# Mutating a minibinder against ribosomal RNA large subunit methyltransferase H

The target was ribosomal RNA large subunit methyltransferase H from the Terrabacteria group.

Target sequence: MRYRIVAVGQLKRGFYEEGCAFYLDRLQRVTGIEVLEIKDGKDRDGDRRKAAESASLLEQADGRVVALDERGKQFGSEDLAQIVSLAETQAVSRLSFLIGGADGHSAELLNRADEVWRLSDLTLPHELARLVLLEQLYRAEMIRSGHPYHRA

Starting binder sequence: GLSKEEFIEKMIEAFIEYSDLGDDEEMQKDYSKIKEAYENGDKEKASELFIEMLKKFGYKAMFELLSAIVEYGSKTGSLAELLKEFEKLL

Structure prediction before any mutation:
Amino acid sequence: MRYRIVAVGQLKRGFYEEGCAFYLDRLQRVTGIEVLEIKDGKDRDGDRRKAAESASLLEQADGRVVALDERGKQFGSEDLAQIVSLAETQAVSRLSFLIGGADGHSAELLNRADEVWRLSDLTLPHELARLVLLEQLYRAEMIRSGHPYHRA
Amino acid sequence: GLSKEEFIEKMIEAFIEYSDLGDDEEMQKDYSKIKEAYENGDKEKASELFIEMLKKFGYKAMFELLSAIVEYGSKTGSLAELLKEFEKLL
Repeated sequence: MRYRIVAVGQLKRGFYEEGCAFYLDRLQRVTGIEVLEIKDGKDRDGDRRKAAESASLLEQADGRVVALDERGKQFGSEDLAQIVSLAETQAVSRLSFLIGGADGHSAELLNRADEVWRLSDLTLPHELARLVLLEQLYRAEMIRSGHPYHRA
Repeated sequence: GLSKEEFIEKMIEAFIEYSDLGDDEEMQKDYSKIKEAYENGDKEKASELFIEMLKKFGYKAMFELLSAIVEYGSKTGSLAELLKEFEKLL
């Protein structure tokens, strides 16, 4: 499986940048993964900013598209591993994950995404959402390979 | 919400149950001391050792704690609350 994370905004120096780098480095040793950052929209109208950011996210998406949104389905780590393995048996070679900015995703993006997932019952700040996603993808790859990182 | 003490206890439980420290022998030694104190019922000592470990290892320990909290919270239904409190430590 190859992963693409498309996220609005840059990480500030500190915990989130270092944490994302920590898991990204480990993931890149076992699978193809890339993180693409979309610049924050500059429009003062929140709806227009959200629409422009969502269009840019969709433009960078490839393969099967998963939007991260609080209205989506939540999975355990074993379930995530099974979903990735099932996608591979269906000849899906890339999963793209879309992380919105502060205003979230447009209705058009949510309708065009193949799936909508949530990482938590509460909306996470986008930096935390990126870090949690990277950790969960790393854990899913370790489960799929039988590595002791995951204690089932 | 959780009291500070209750949150620390849940973080210790998550850390004990779901951390994978890999080849980090120094952190594994601290893990073992925390687990022993906690399982012996000495929650105050376990909390002291846990906080000392977080200070000693910095972000590395925080990444391991985050990973453990995600697993623990998903399985106990407390993920959103635990992540909210975890972010306050940053």

Every structure and every gain, loss or tie described here was computed, not measured.

## 1. Positions 59 and 90

The first variant changed the binder's Y to L at position 59 and L to F at position 90, and was predicted to bind far worse than the starting design, which remained the incumbent. Y59, in helix 4, had packed against target G14, F15 and E18 and hydrogen-bonded to the F15 backbone. L90, at the binder's tip, had touched target F15 and Y16. The variant could not be placed reliably, and either mutation may have been responsible.

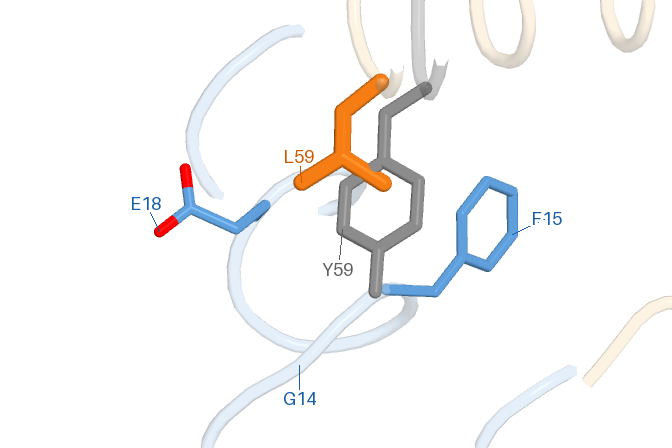
Y to L at position 59 beside target G14, F15 and E18, with the old side chain gray, the new one orange and target residues blue. Here and below, any dashes link polar atoms that lie close in one sampled model; the text counts only contacts that most of the models share.

## 2. Position 63

With F to N at position 63, the binder was far less likely to bind, by the model. F63, in helix 4, had rested on target F15, E18, G19 and F22, with a backbone hydrogen bond to Y23. No convincing complex emerged, probably because a small polar amide covers this largely nonpolar patch poorly.

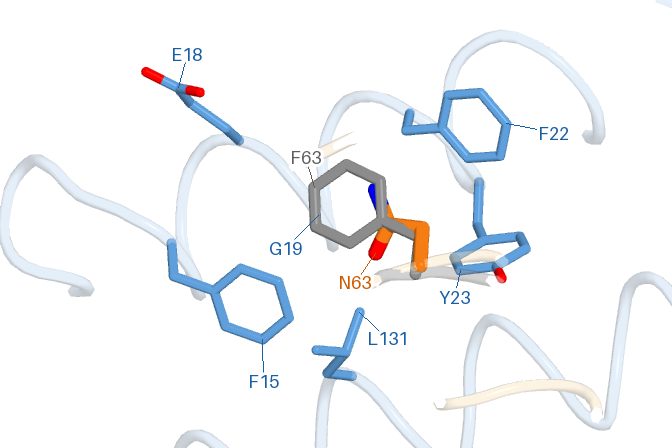
F to N at position 63, with target F15, E18, G19, F22, Y23 and L131.

## 3. Positions 80 and 90

Combining A to I at position 80 with L to F at position 90 gave far worse predicted binding. A80, in helix 5, had sat against target L122, where a branched side chain might not fit. However, the mutation at 90 was shared with variant 1, which also lacked a dependable pose, so crowding near target F15 and Y16 was equally plausible.

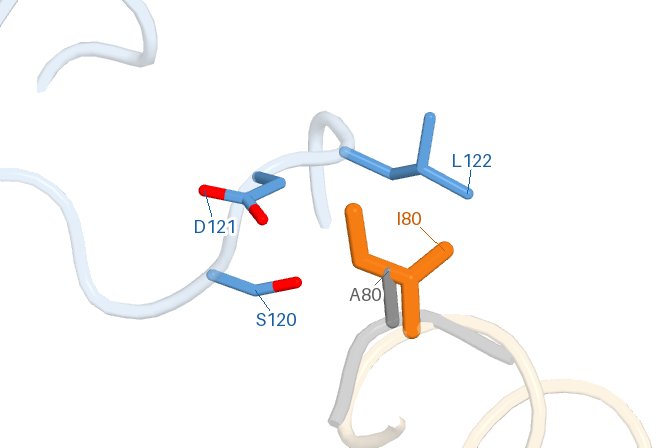
A to I at position 80 near target S120, D121 and L122, with the variant overlaid on the earlier design's pose.

## 4. Position 19

The variant with S to A at position 19 was predicted to bind worse. This loop residue kept its backbone hydrogen bond to target R151, so the contacts did not explain the decline. The serine hydroxyl may have helped to shape the loop.

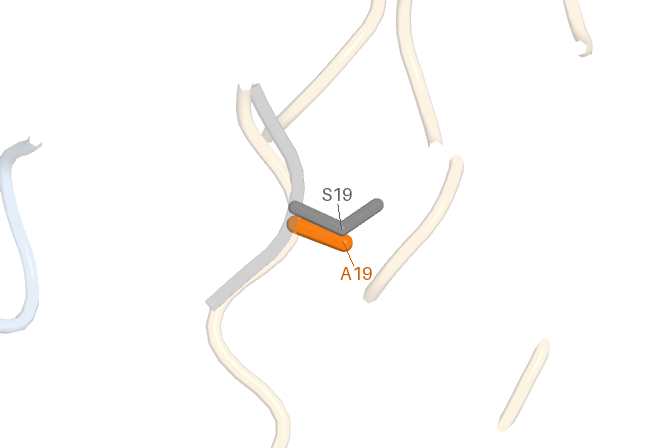
S to A at position 19, with no target residue close enough to be drawn.

## 5. Positions 17 and 71

Mutating E to D at position 17 and E to L at position 71 made binding much less likely, by the model. E17, in helix 1, had only grazed target R151. E71, in helix 4, had formed a salt bridge with target R139 and a hydrogen bond to S77, despite lying near the like-charged E78. Leucine can make neither bond, making it the likelier cause of the unresolved pose, though it was not tested alone.

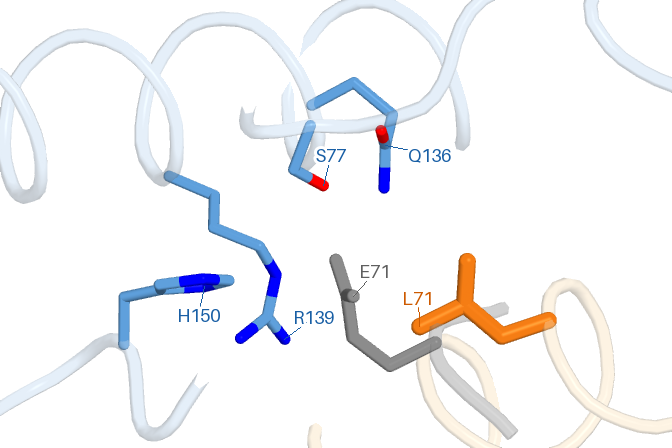
E to L at position 71, with target S77, Q136, R139 and H150.

## 6. Position 63

Predicted binding was worse with F to W at position 63. Tryptophan still covered target F15, E18, G19 and F22, and binder L66 gained contact with target L128. However, the backbone hydrogen bond to target Y23 disappeared, as did the bond between binder Y59 and the target F15 backbone. The larger ring may have disturbed the seating of helix 4.

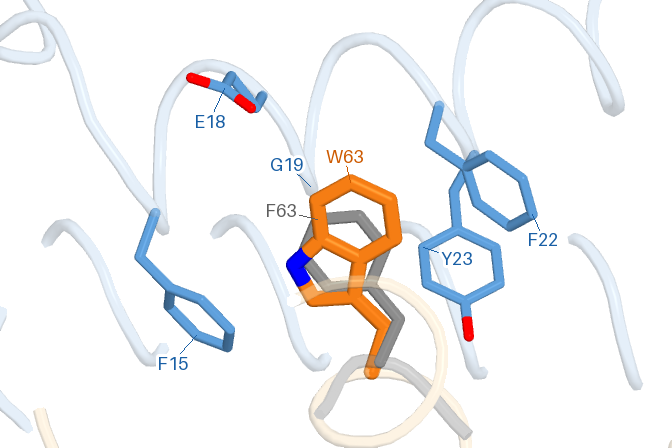
F to W at position 63, with target F15, E18, G19, F22 and Y23.

## 7. Position 16

The mutation I to V at position 16 left predicted binding about the same, and the incumbent stayed. Both side chains, in helix 1, merely brushed target R151, so removing one carbon apparently mattered little.

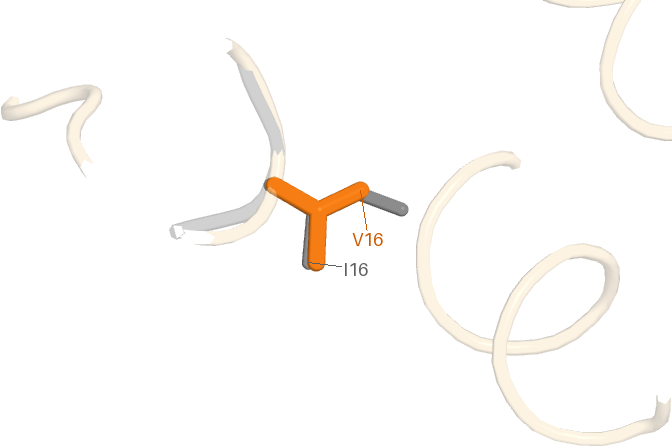
I to V at position 16, with no target residue near enough to be shown.

## 8. Position 63

With F to I at position 63, the binder was predicted to bind better, and this variant became the incumbent. Isoleucine retained target F15, G19 and F22, gave up E18, and packed against Y23 in place of the backbone hydrogen bond. Binder L83 also reached target L128. Taken with the asparagine and tryptophan results, this suggested that the patch suited a nonpolar side chain more compact than an aromatic ring.

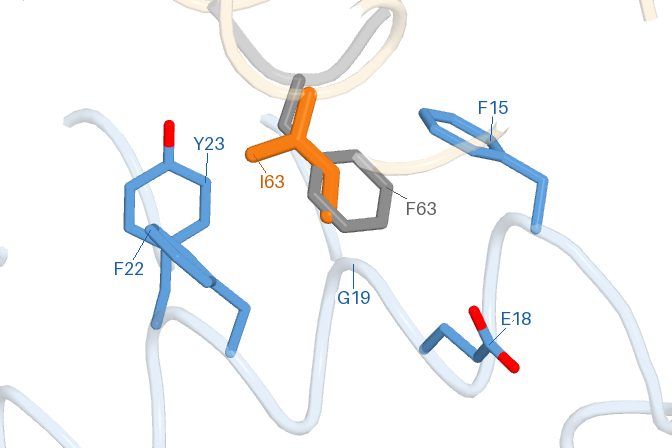
F to I at position 63, with target F15, E18, G19, F22 and Y23.

## 9. Positions 20 and 62

A variant adding D to A at position 20 and M to F at position 62 was predicted to bind far worse than the new incumbent. Loop residue 20 still touched target Y149, and residue 62, in helix 4, still touched target F15. Only the contact between binder Y59 and target G14 was lost, which hardly explained so large a decline. A rigid ring may have fitted less well than flexible methionine, but the two effects could not be separated.

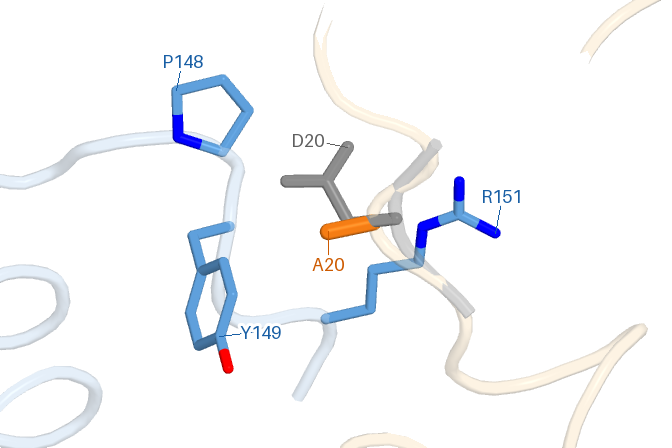
D to A at position 20, with target P148, Y149 and R151.

## 10. Positions 17 and 59

The pairing of E to K at position 17 with Y to I at position 59 was far less likely to bind, by the model. I59 kept target F15 and E18 but no longer reached G14. Binder L79 and L83 lost target S120 and L128, respectively, although binder E87 gained P125. K17 remained at the fringe of target R151, now with a like charge. Reduced packing, repulsion or both could have contributed.

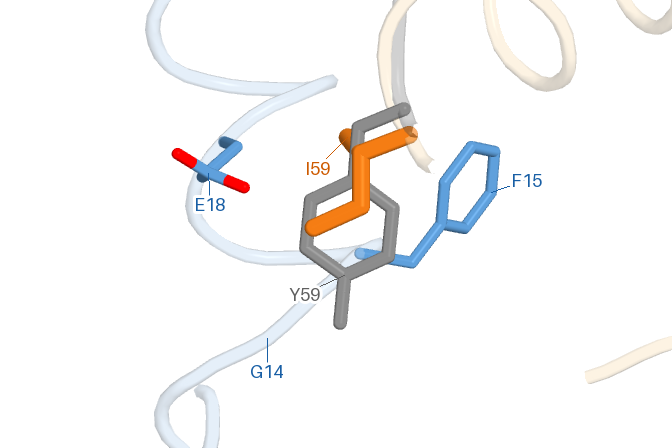
Y to I at position 59, with target G14, F15 and E18.

## 11. Positions 18 and 19

Changing Y to W at position 18 and S to E at position 19 produced far worse predicted binding. Y18, in helix 1, had made only marginal contact with target R151, while S19 had bonded to it through the backbone. The variant had no trustworthy placement; added bulk or charge may have distorted this helix-to-loop junction.

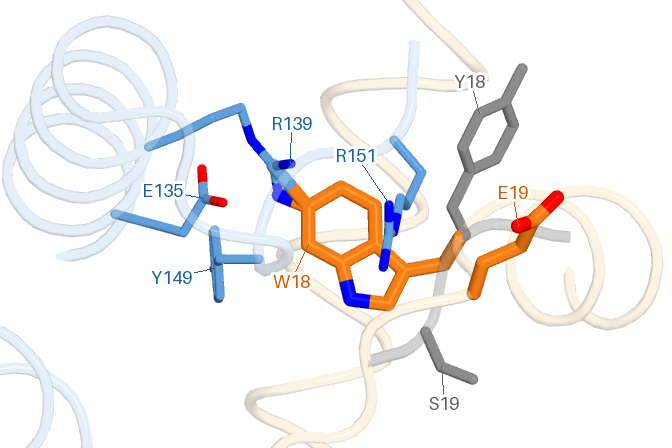
Y to W at position 18 and S to E at position 19, with target E135, R139, Y149 and R151.

## 12. Positions 74 and 90

The variant carrying S to L at position 74 and L to V at position 90 was more likely to bind, by the model, and replaced the incumbent, keeping I63. In helix 4, S74 had lacked a consistent partner, whereas the longer leucine packed against target Q74. V90 preserved the contacts with target F15 and Y16 and added a backbone hydrogen bond to R13. Binder E87 also met target P125. Both mutations brought new contacts, so neither could be credited alone.

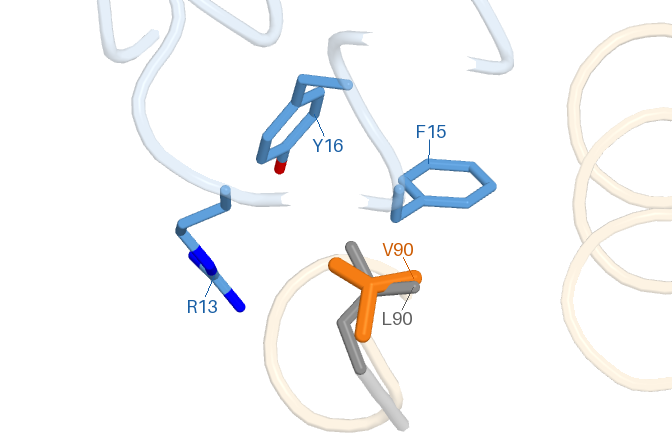
L to V at position 90, with target R13, F15 and Y16.

## 13. Position 67

Introducing S to T at position 67 gave a variant predicted to bind worse. S67, in helix 4, had packed against target E135 and made a backbone hydrogen bond to R139. Threonine kept that bond, added one to target Y23 and packed against Y149 instead of E135, which binder V70 now touched. These contacts did not account for the decline, though the extra methyl group may have strained a tight polar site.

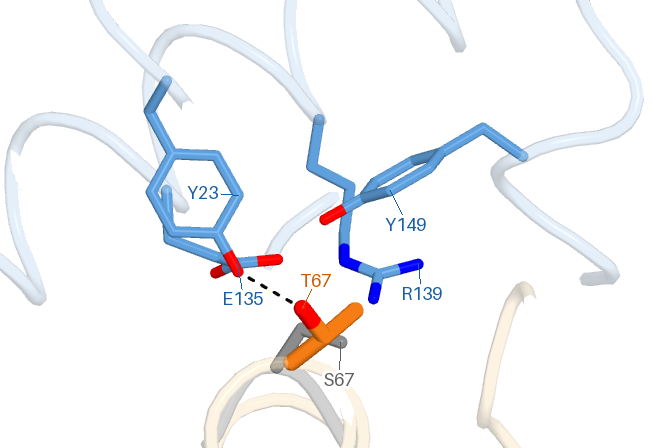
S to T at position 67, with target Y23, E135, R139 and Y149.

## 14. Position 87

The binder with E to M at position 87 was about as likely to bind as the incumbent, by the model, and was not carried forward. Methionine, in helix 5, kept the contact with target P125 and extended to L128. Neither the acidic charge nor the extra packing seemed decisive.

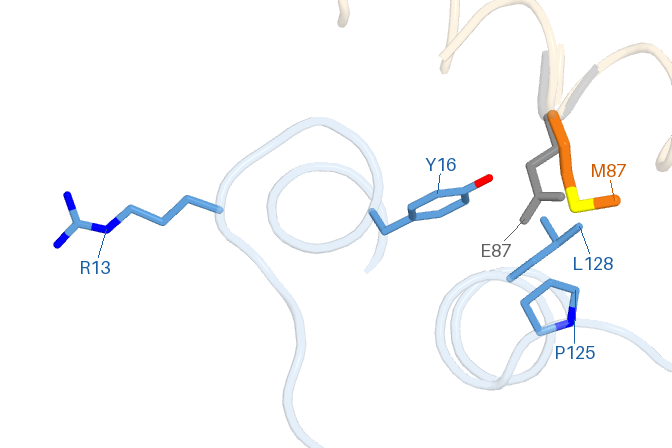
E to M at position 87, with target R13, Y16, P125 and L128.

## 15. Positions 18 and 90

Together, Y to I at position 18 and V to W at position 90 made predicted binding far worse. Residue 18 stayed peripheral to target R139 and R151. W90 kept target F15 and both packed against and hydrogen-bonded to E18, but lost R13 and Y16. The binder shifted, bringing its D20, Y31 and L66 to target P148, R151 and F15, respectively, while its Y59 left G14, F15 and E18. Tryptophan may have displaced Y59, although the mutation at 18 could also have contributed.

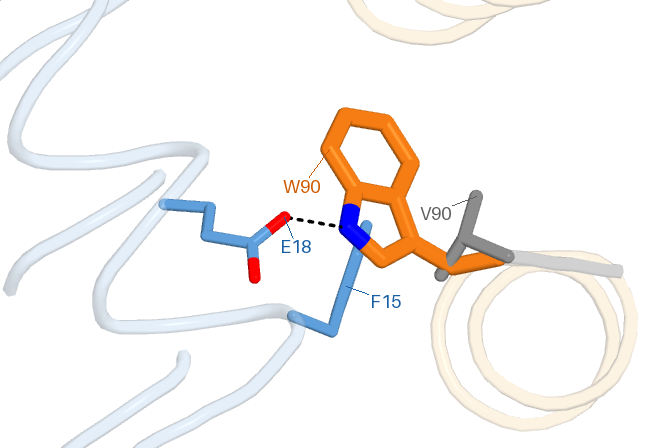
V to W at position 90 near target F15 and E18, with the old binder overlaid on the new pose.

## 16. Positions 87 and 90

With E to N at position 87 and V to E at position 90, binding was much less likely, by the model. No reliable complex formed to replace the contacts of E87 with target P125 and of V90 with target R13, F15 and Y16. Since position 87 had tolerated methionine, a charge against the aromatic rings was the stronger suspect, but asparagine was not cleared.

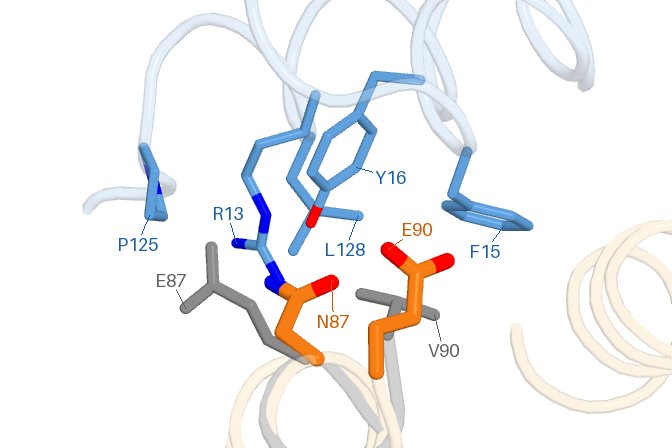
E to N at position 87 and V to E at position 90 near target R13, F15, Y16, P125 and L128, with the variant overlaid on the earlier design's pose.

## 17. Position 62

The mutation M to Y at position 62 was predicted to make the binder bind worse. Both residues packed against target F15, so the contacts offered no explanation. As with phenylalanine in variant 9, a ring may have adapted less readily than methionine.

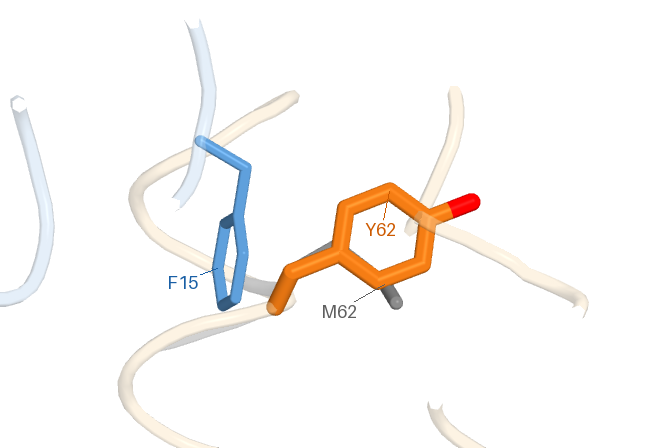
M to Y at position 62, with target F15.

## The final design and what the target wanted

Variant 12 was the best overall, carrying F to I at position 63, S to L at position 74 and L to V at position 90. It was predicted to bind far better than the starting design, with a confidently modelled interface.

Final binder sequence: GLSKEEFIEKMIEAFIEYSDLGDDEEMQKDYSKIKEAYENGDKEKASELFIEMLKKFGYKAMIELLSAIVEYGLKTGSLAELLKEFEKLV

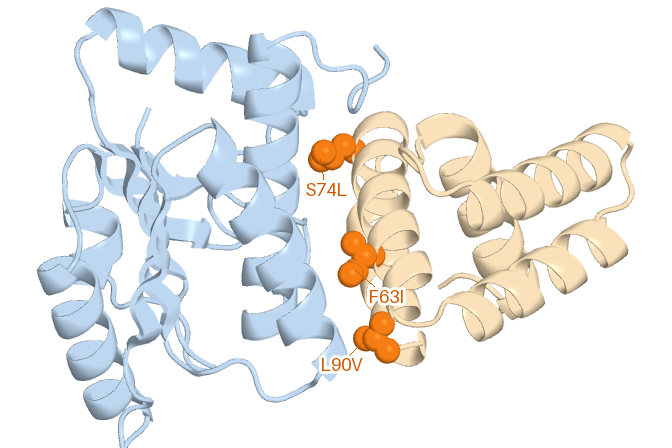
The final complex, with the target pale blue, the binder pale orange and side chains differing from the start as orange spheres.

The predictions favored closely fitted, largely nonpolar packing around target F15, supplied by binder Y59, M62, I63, F86 and V90. Isoleucine at 63 and methionine at 62 had the clearest support. Tyrosine at 59 and compact valine at 90 were favored only in comparisons involving paired mutations, as was leucine at 74. Binder L66, V70, A80 and L83 extended the nonpolar face across target L131, V132, L122 and L124.

On the polar side, the predictions favored serine at binder positions 19 and 67, near target R151 and R139. The best design also kept acidic E71 paired with target R139 and basic K75 paired with target E78. Binder positions 16 and 87 each tolerated a substitution.

The predictions argued against asparagine or tryptophan at 63, aromatic rings at 62 and, more tentatively, bulky or acidic residues at 90 and loss of the acid at 71. Added contacts alone did not ensure better predicted binding.